# Shaping a minibinder against lumazine-binding protein

The target was lumazine-binding protein from Rhodobacterales, possibly a single domain of it: MMKSVDQYSEIVATVRDYVEGMCNADAEKLRRVMHPKACSIGHFEGGLEWDDTEAFIAVVADMVENPDPDPWFRIKSIHMVGDMASVQIENYWLGMLFDDMLTLLKHNGAWMIVSKVFYQHPS

The starting design was a 69-residue minibinder: EESFNFTFDGDAVYIENDPSFQIKFRSREELEEFLEELEEGDGDDFSEEMIEILEFALELYEENLRRRR

The predicted pose of the binder on its target:
């Protein structure tokens, strides 16, 4: 399907797969939706994290003990221009609330996350 | 080939293709009522793509509501 609305649905599906992969330590799903050169950047527990995709996957694998089969997230905005998009979400990860600013690029026919900058909300 | 931006502020959604188009719905119910009026023929002035974009916004509302538990 080549309609413009299909692009937004594909973007949301990529974001959903990212949240599911992060909440369930699903490395294969994360590799499908995050570009290998993507970065996850932010302050976690007061310390700066600046991880490429494989480093991020390793952190997720180390920290997720209890998979969440229906993880919560909420879309706050979607902006798209051509083959570029940004999506802001709220989500819970390991019982902590985050805002993620996700930048996506359509590359080789697939919407992929190329950047995540996150904010950990105070408890 | 139109690009639309979606922004949620509380229960409201803003749908923009600035400078061509801006519309706000104050709630999911307001958007539903608008789409029902289009089905009754009041939306003959809206393109098929614009109607699909409004229907997608309703899907976003419904996903966000299901996830508020």
């Amino acid at each position: 399907m080549m309609k413009s609305v299909d692009q937004y649905s594909e973007i949301v599906a990529t974001v959903r797969d990212y949240v599911e992969g992060m909440c369930n330590a699903d490395a294969e799903k994360l590799r499908r939706v995050m570009h290998p050169k993507a970065c996850s950047i932010g302050h976690f527990e007061g310390g700066l994290e600046w991880d490429d995709t494989e480093a991020f996957i390793a952190v997720v694998a180390d920290m997720v003990e209890n998979p969440d089969p229906d993880p919560w997230f909420r879309i706050k905005s979607i902006h798209m221009v051509g083959d570029m998009a940004s999506v802001q979400i709220e989500n819970y990860w390991l019982g902590m609330l985050f805002d993620d600013m996700l930048t996506l690029l359509k590359h080789n026919g697939a919407w992929m996350i190329v950047s995540k900058v996150f904010y950990q909300h105070p408890s | 080939e139109e690009s639309f931006n979606f922004t949620f502020d509380g229960d409201a959604v803003y749908i923009e293709n600035d400078p061509s188009f801006q519309i706000k719905f104050r709630s999911r119910e307001e958007l539903e009522e608008f789409l029902e009026e289009l089905e009754e023929g009041d939306g003959d002035d809206f393109s098929e793509e614009m109607i699909e974009i409004l229907e997608f916004a309703l899907e976003l509302y419904e996903e966000n509501l299901r996830r508020r538990r």

The site combined a target helix, bearing Val5, Tyr8, Val12 and Arg16, with a stretch of target strand from Phe73 to Val81 and the neighbouring loops. Every structure and every effect on binding described here was predicted by computer, and none was measured.

At the start, the binder's first strand made backbone hydrogen bonds from Phe6 to target Ile78 and from Phe8 to target Lys76. Its second helix laid Ile53, Phe56 and Leu60 on a largely hydrophobic surface, and its tail reached target Asp70 and Trp72. Below, target residues are always labelled as such, and all others belong to the binder.

## The first strand and the second helix

The first mutant had serine in place of Asn5, glutamate in place of Asp9 and phenylalanine in place of Glu63. Predicted affinity rose, making this the best design so far. Asn5 had hydrogen-bonded to the backbone of target Met80, whereas Ser5 bonded to target His79. Phe63 gave up a salt bridge with target Arg16 to rest against target Phe73, and position 9 made no lasting contact either way. The aromatic pairing or the new hydrogen bond may have helped, but their effects could not be separated.

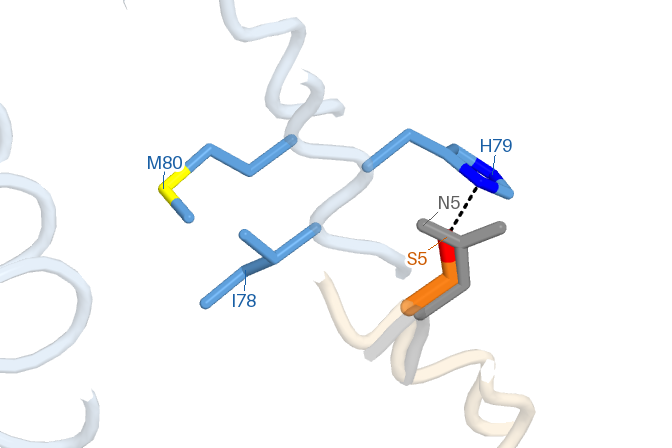
Serine in place of Asn5 near target Ile78, His79 and Met80, with the old side chain gray, the new one orange and the target's residues blue. Only one of the repeated predictions is pictured each time, with dashes for its possible hydrogen bonds; the discussion ignores those that don't recur across predictions.

With threonine in place of Ser3, aspartate in place of Glu49 and asparagine in place of Phe56, predicted affinity fell sharply. Phe56 had covered target Val5, Tyr8 and Ser9, but the small, polar asparagine reached only the tyrosine. Thr3 met target Val81 and Asp49 formed a salt bridge with target Lys3, gains that were perhaps outweighed by the lost hydrophobic cover.

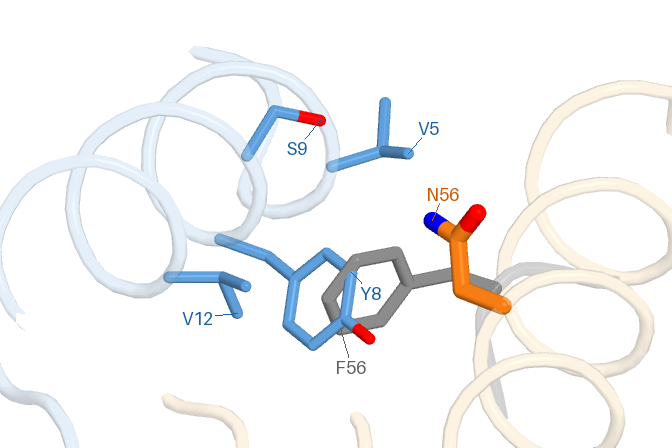
Asparagine in place of Phe56, with target Val5, Tyr8, Ser9 and Val12.

Tryptophan in place of both Phe4 and Phe56, together with serine in place of Phe6, was predicted to be strongly deleterious. All three phenylalanines had touched target Tyr8, and the mutant could not be placed reliably on the target. Enlarging two rings while removing another may have disrupted the fit around that tyrosine.

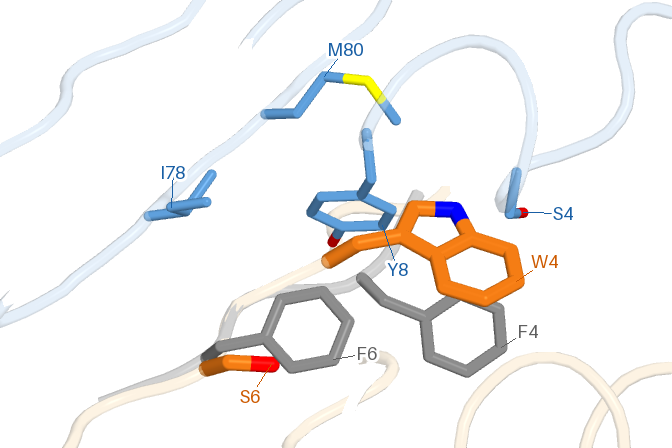
Tryptophan in place of Phe4 and serine in place of Phe6, near target Ser4, Tyr8, Ile78 and Met80.

The next mutant carried arginine in place of Glu1, valine in place of Glu49 and tryptophan in place of Phe56. Its predicted affinity fell. Arg1 found no steady partner, and Val49 traded a hydrogen bond to target Ser4 for contact with target Met1. Trp56 lay on target Val5, Tyr8 and Val12, but Ile53 came away from target Tyr8 and Phe8 stopped packing against target Lys76. The larger ring may have crowded its surroundings.

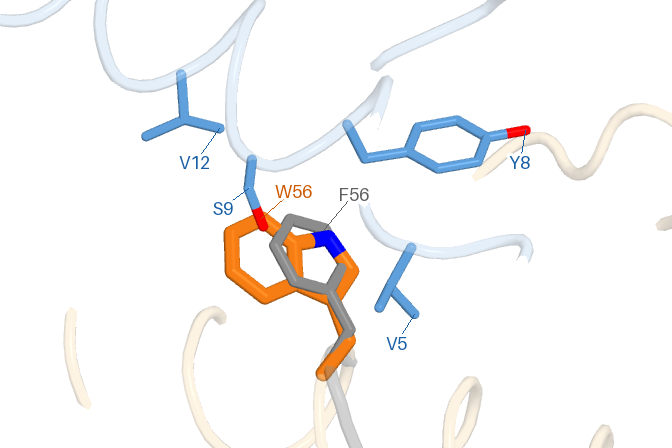
Tryptophan in place of Phe56, beside target Val5, Tyr8, Ser9 and Val12.

Isoleucine in place of Leu60, made alone, was predicted to be beneficial and was carried forward. Leucine had only grazed target Val12, Ile75 and Ile78, while isoleucine settled against the first two. Nearby, Phe56 exchanged target Ser9 for target Val12 and Ile78, and Glu52 gained contact with target Val5. Leucine and isoleucine are equal in size, so the gain probably came from shape, with a branch closer to the backbone suiting this surface.

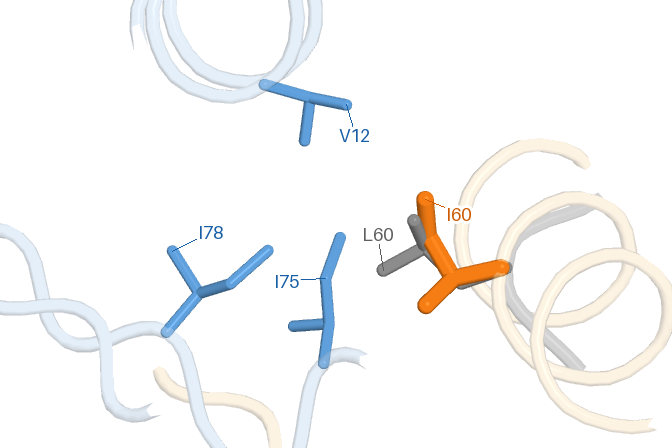
Isoleucine in place of Leu60, with target Val12, Ile75 and Ile78.

## The end of the helix and the tail

Isoleucine in place of Asn64, histidine in place of Arg66 and methionine in place of Arg67 brought a large fall in predicted affinity. Asn64 had hydrogen-bonded to the backbone of target Ile75, Arg66 had made a backbone hydrogen bond with target Trp72, and Arg67 had brushed that tryptophan. No trustworthy bound structure emerged. One possible cause is that an isoleucine side chain cannot form the hydrogen bond that asparagine supplied.

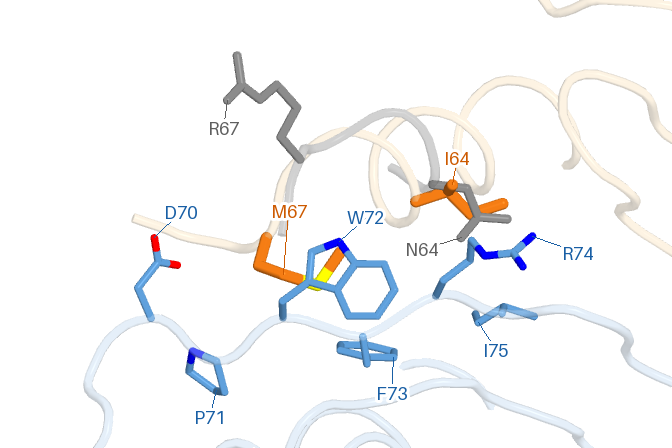
Isoleucine in place of Asn64 and methionine in place of Arg67, along target Asp70 to Ile75.

Another mutant combined serine in place of Glu49, phenylalanine in place of Ile60 and glutamate in place of Phe63. Predicted affinity dropped steeply, and the binder's position became uncertain. Glu49 had hardly reached target Ser4, but Ile60 had fitted against target Val12 and Ile75, and Phe63 against target Phe73. A ring may have been too bulky at position 60, and the ring at 63 may have been missed.

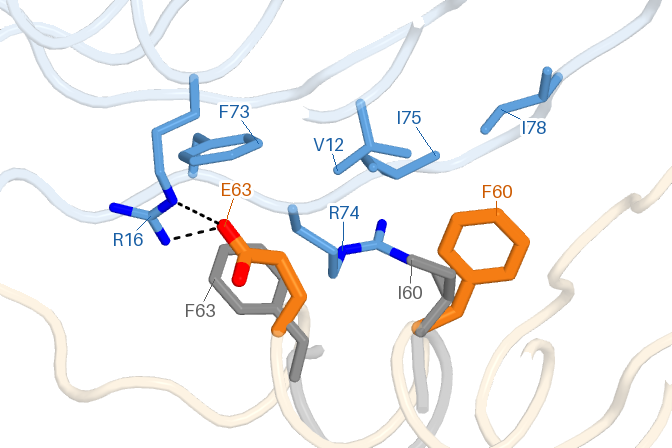
Phenylalanine in place of Ile60 and glutamate in place of Phe63, near target Val12, Arg16, Phe73 and Ile75.

Lysine in place of Arg68 was predicted to be neutral and was not adopted. Both long, positive side chains lay against target Trp72 and Tyr92. Only arginine hydrogen-bonded to the tyrosine, which suggested that this bond added little.

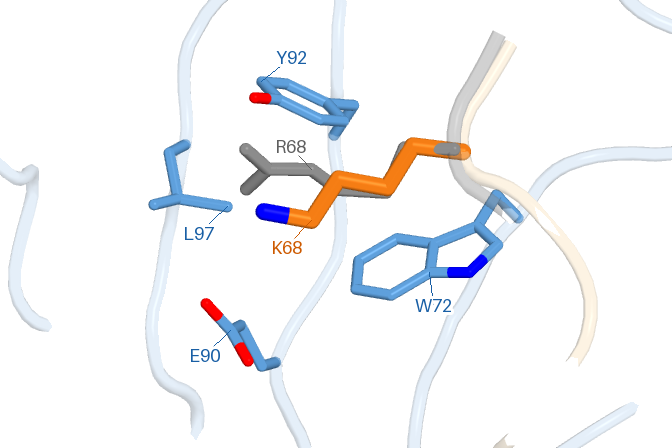
Lysine in place of Arg68, with target Trp72, Glu90, Tyr92 and Leu97.

Glutamine in place of Asp45, proline in place of Arg67 and lysine in place of Arg68 left predicted affinity about level, so the best design so far stood. Position 45 had no steady contact, and position 67 still only skimmed target Trp72. New salt bridges joined Lys68 to target Glu90 and Arg69 to target Asp68. Such pairs often yield little where water competes for the charges, which may have been the case here.

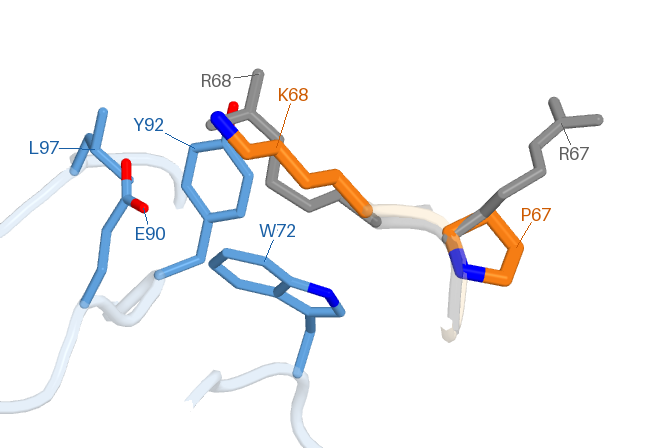
Lysine in place of Arg68 and proline in place of Arg67, near target Trp72, Glu90 and Tyr92.

Serine in place of Glu2, methionine in place of Arg66 and alanine in place of Arg68 were together predicted to be deleterious. Position 2 remained at the fringe of the site. Met66 lost the backbone hydrogen bond with target Trp72, although Arg67 picked one up. Ala68 lost target Tyr92 and scarcely reached target Trp72, so the tail may need a larger side chain to cover these rings.

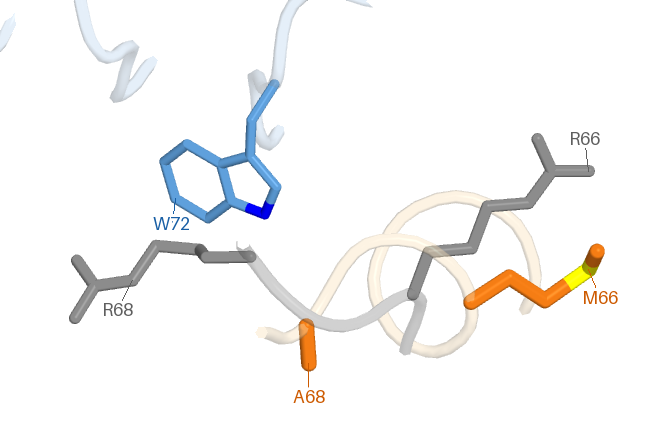
Alanine in place of Arg68 and methionine in place of Arg66 by target Trp72, with the old binder laid onto the new pose.

## The strand pairing, the central patch and its edges

With tyrosine in place of Thr7, predicted affinity hardly moved, and threonine stayed. Thr7 had lightly touched target Lys76 and Ser77, while the tyrosine leaned on the serine. A ring against a small polar residue probably buried little hydrophobic surface.

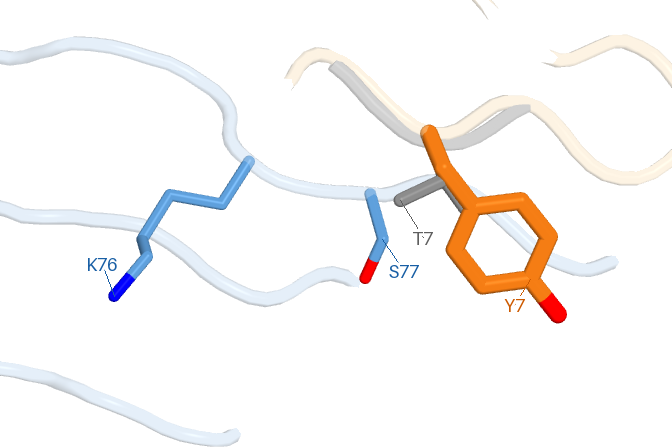
Tyrosine in place of Thr7, beside target Lys76 and Ser77.

A mutant with valine in place of Thr7, methionine in place of Phe56 and asparagine in place of Ile60 was predicted to be severely deleterious. Val7 remained marginal. Met56 held target Val5 and Tyr8 but lost target Val12 and Ile78, and Asn60 kept only a faint contact with target Ile75. Asn64 also lost its hydrogen bond. Thinner, more polar packing in the centre plausibly cost more than new backbone bonds to target Met80 and Gly82 returned.

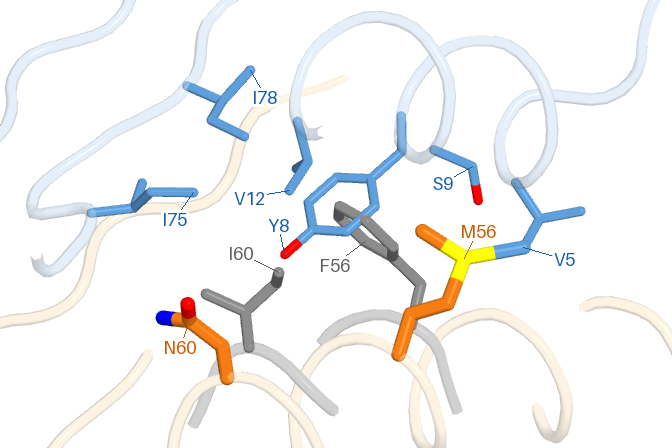
Methionine in place of Phe56 and asparagine in place of Ile60, with target Val5, Tyr8, Val12, Ile75 and Ile78.

Isoleucine in place of Phe8, aspartate in place of Glu49 and tyrosine in place of Glu52 sent predicted affinity far down. Phe8 had packed against target Lys76 and paired with its backbone, while Glu52 had touched target Val5 and formed a salt bridge with target Lys3. Tyrosine cannot supply that charge, but without a dependable model of the complex the cause remained open.

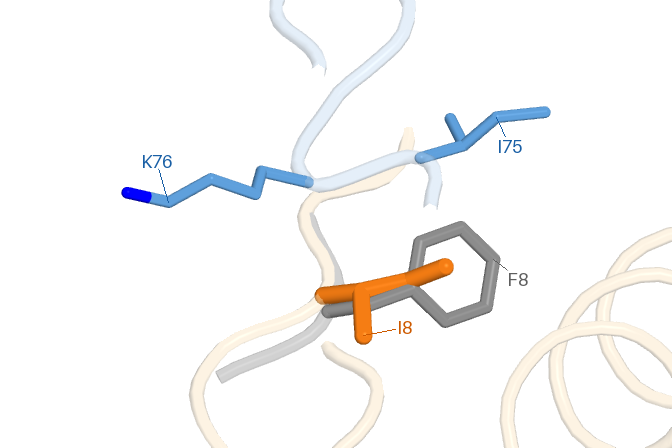
Isoleucine in place of Phe8, near target Ile75 and Lys76.

Histidine in place of Arg68 made no clear difference to predicted affinity and was set aside. Like lysine, it stayed against target Trp72 and Tyr92 without the hydrogen bond. Covering the rings again seemed to matter more than bonding to them.

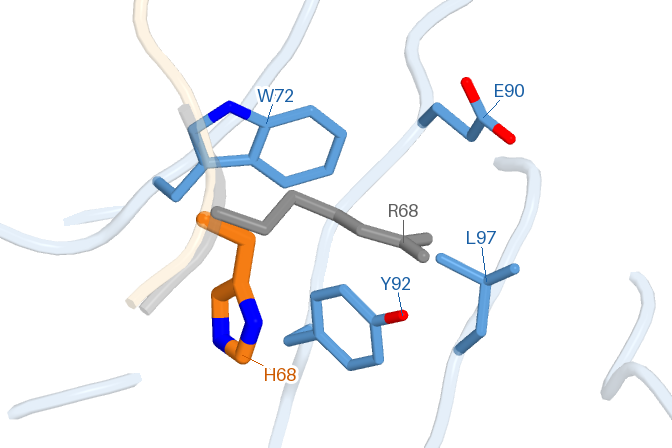
Histidine in place of Arg68, with target Trp72, Glu90, Tyr92 and Leu97.

Next came tryptophan in place of Ser5, threonine in place of Glu49 and tyrosine in place of Phe56, and predicted affinity fell heavily. Trp5 touched target His79 without serine's hydrogen bond, and Thr49 had no stable partner. Tyr56 bonded to the backbone of target Tyr8 but left target Val12 and Ile78, while Glu52, Ile53 and Ile60 all lost packing. Accommodating the added hydroxyl may have unsettled the binder's helix.

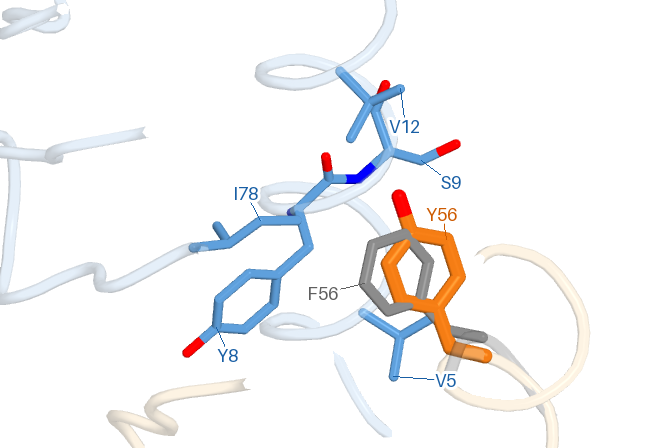
Tyrosine in place of Phe56, among target Val5, Tyr8, Ser9, Val12 and Ile78.

On its own, phenylalanine in place of Ile53 was predicted to be deleterious. Isoleucine had rested on target Tyr8, and the ring reached target Val5 as well, so the contacts did not explain the fall.

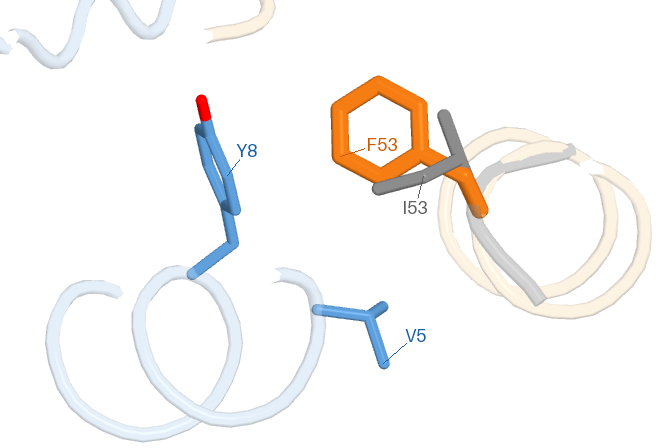
Phenylalanine in place of Ile53, beside target Val5 and Tyr8.

## The binder's two ends

Tyrosine in place of Ser3, glycine in place of Ser20 and lysine in place of Arg68 raised predicted affinity, and all three entered the best design so far. Tyr3 lay across target Met80, Val81 and Gly82, which serine had merely brushed. Position 20 made no steady contact, and Lys68 stayed on target Trp72 and Tyr92. Since lysine alone had been neutral, the tyrosine's broader cover is a plausible explanation, though an effect of glycine on the binder's loop could not be excluded.

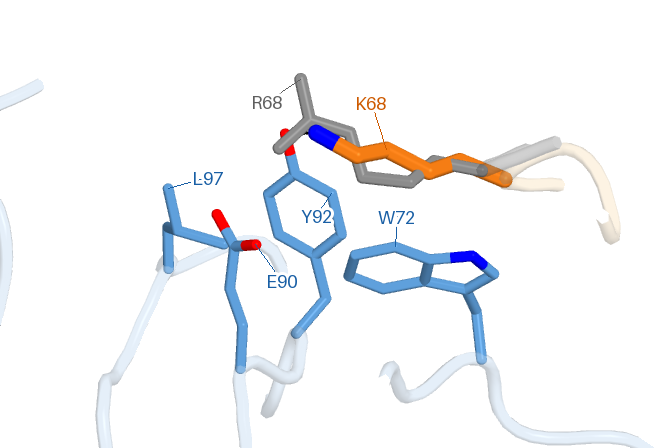
Lysine in place of Arg68, near target Trp72, Glu90, Tyr92 and Leu97.

The combination of tyrosine in place of Phe4, alanine in place of Glu29 and leucine in place of Gly43 was predicted to be neutral and was not kept. Tyr4 preserved both the packing and the backbone hydrogen bond with target Tyr8, and the other two positions remained outside the interface. An extra hydroxyl appeared to be tolerated here.

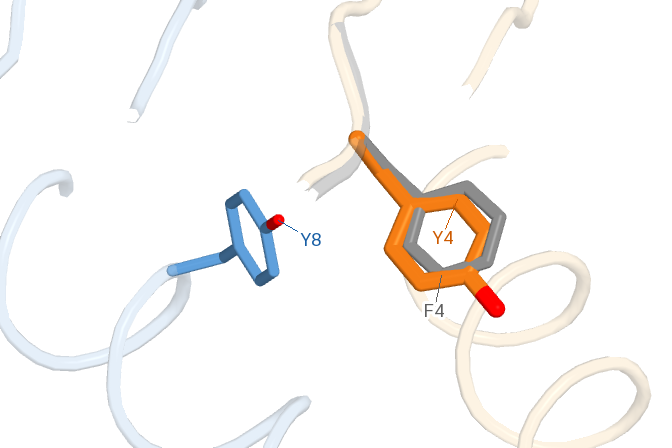
Tyrosine in place of Phe4, beside target Tyr8.

With tryptophan in place of Tyr3, leucine in place of Phe4 and phenylalanine in place of Asn64, predicted affinity fell a long way. Trp3 retained only target Val81, although Leu4 still held target Tyr8. Phe64 lay on target Arg74 and Ile75 but lacked asparagine's hydrogen bond. The binder shifted, parting Glu52 from target Lys3 and Val5, and Ile53 from target Tyr8. Added bulk at both ends may have displaced the helix between them.

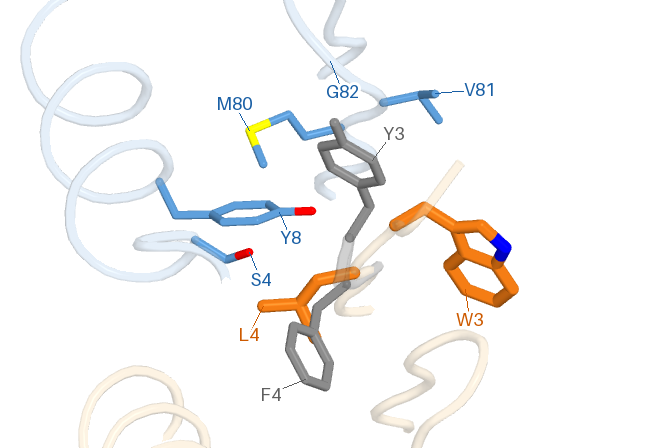
Leucine in place of Phe4 and tryptophan in place of Tyr3, near target Tyr8, Met80, Val81 and Gly82.

## The whole interface

The best design overall carried Tyr3, Ser5, Glu9, Gly20, Ile60, Phe63 and Lys68, and its predicted affinity was far above that of the start.

Its sequence was: EEYFSFTFEGDAVYIENDPGFQIKFRSREELEEFLEELEEGDGDDFSEEMIEILEFALEIYEFNLRRKR

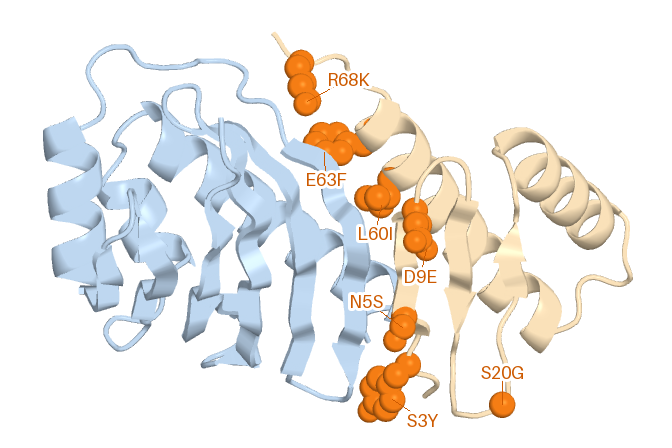
The final complex, with the target pale blue, the binder pale orange and the side chains that differ from the start as orange spheres.

The predictions favored a binder that paired a strand with the target's backbone at Lys76 and Ile78, through Phe6 and Phe8, and fitted a hydrophobic helix face onto target Val5, Tyr8, Val12, Ile75 and Ile78. On that face, single changes supported isoleucine over leucine at position 60 and over phenylalanine at 53. Every mutant that replaced Phe56 had lower predicted affinity, as did those that replaced the hydrogen-bonding Asn64 or the salt-bridging Glu52, though all carried other changes too.

Around this centre, with less direct evidence, the predictions favored tyrosine at position 3, an aromatic ring at 4, a small hydrogen-bonding residue at 5 and phenylalanine at 63. Position 68 accepted arginine, lysine or histidine, each able to cover target Trp72 and Tyr92, while extra salt bridges in the tail brought no evident gain. The predictions argued against polar or bulkier side chains at 56 and 60, against shrinking 68 to alanine, and against giving up central packing for new contacts at the rim.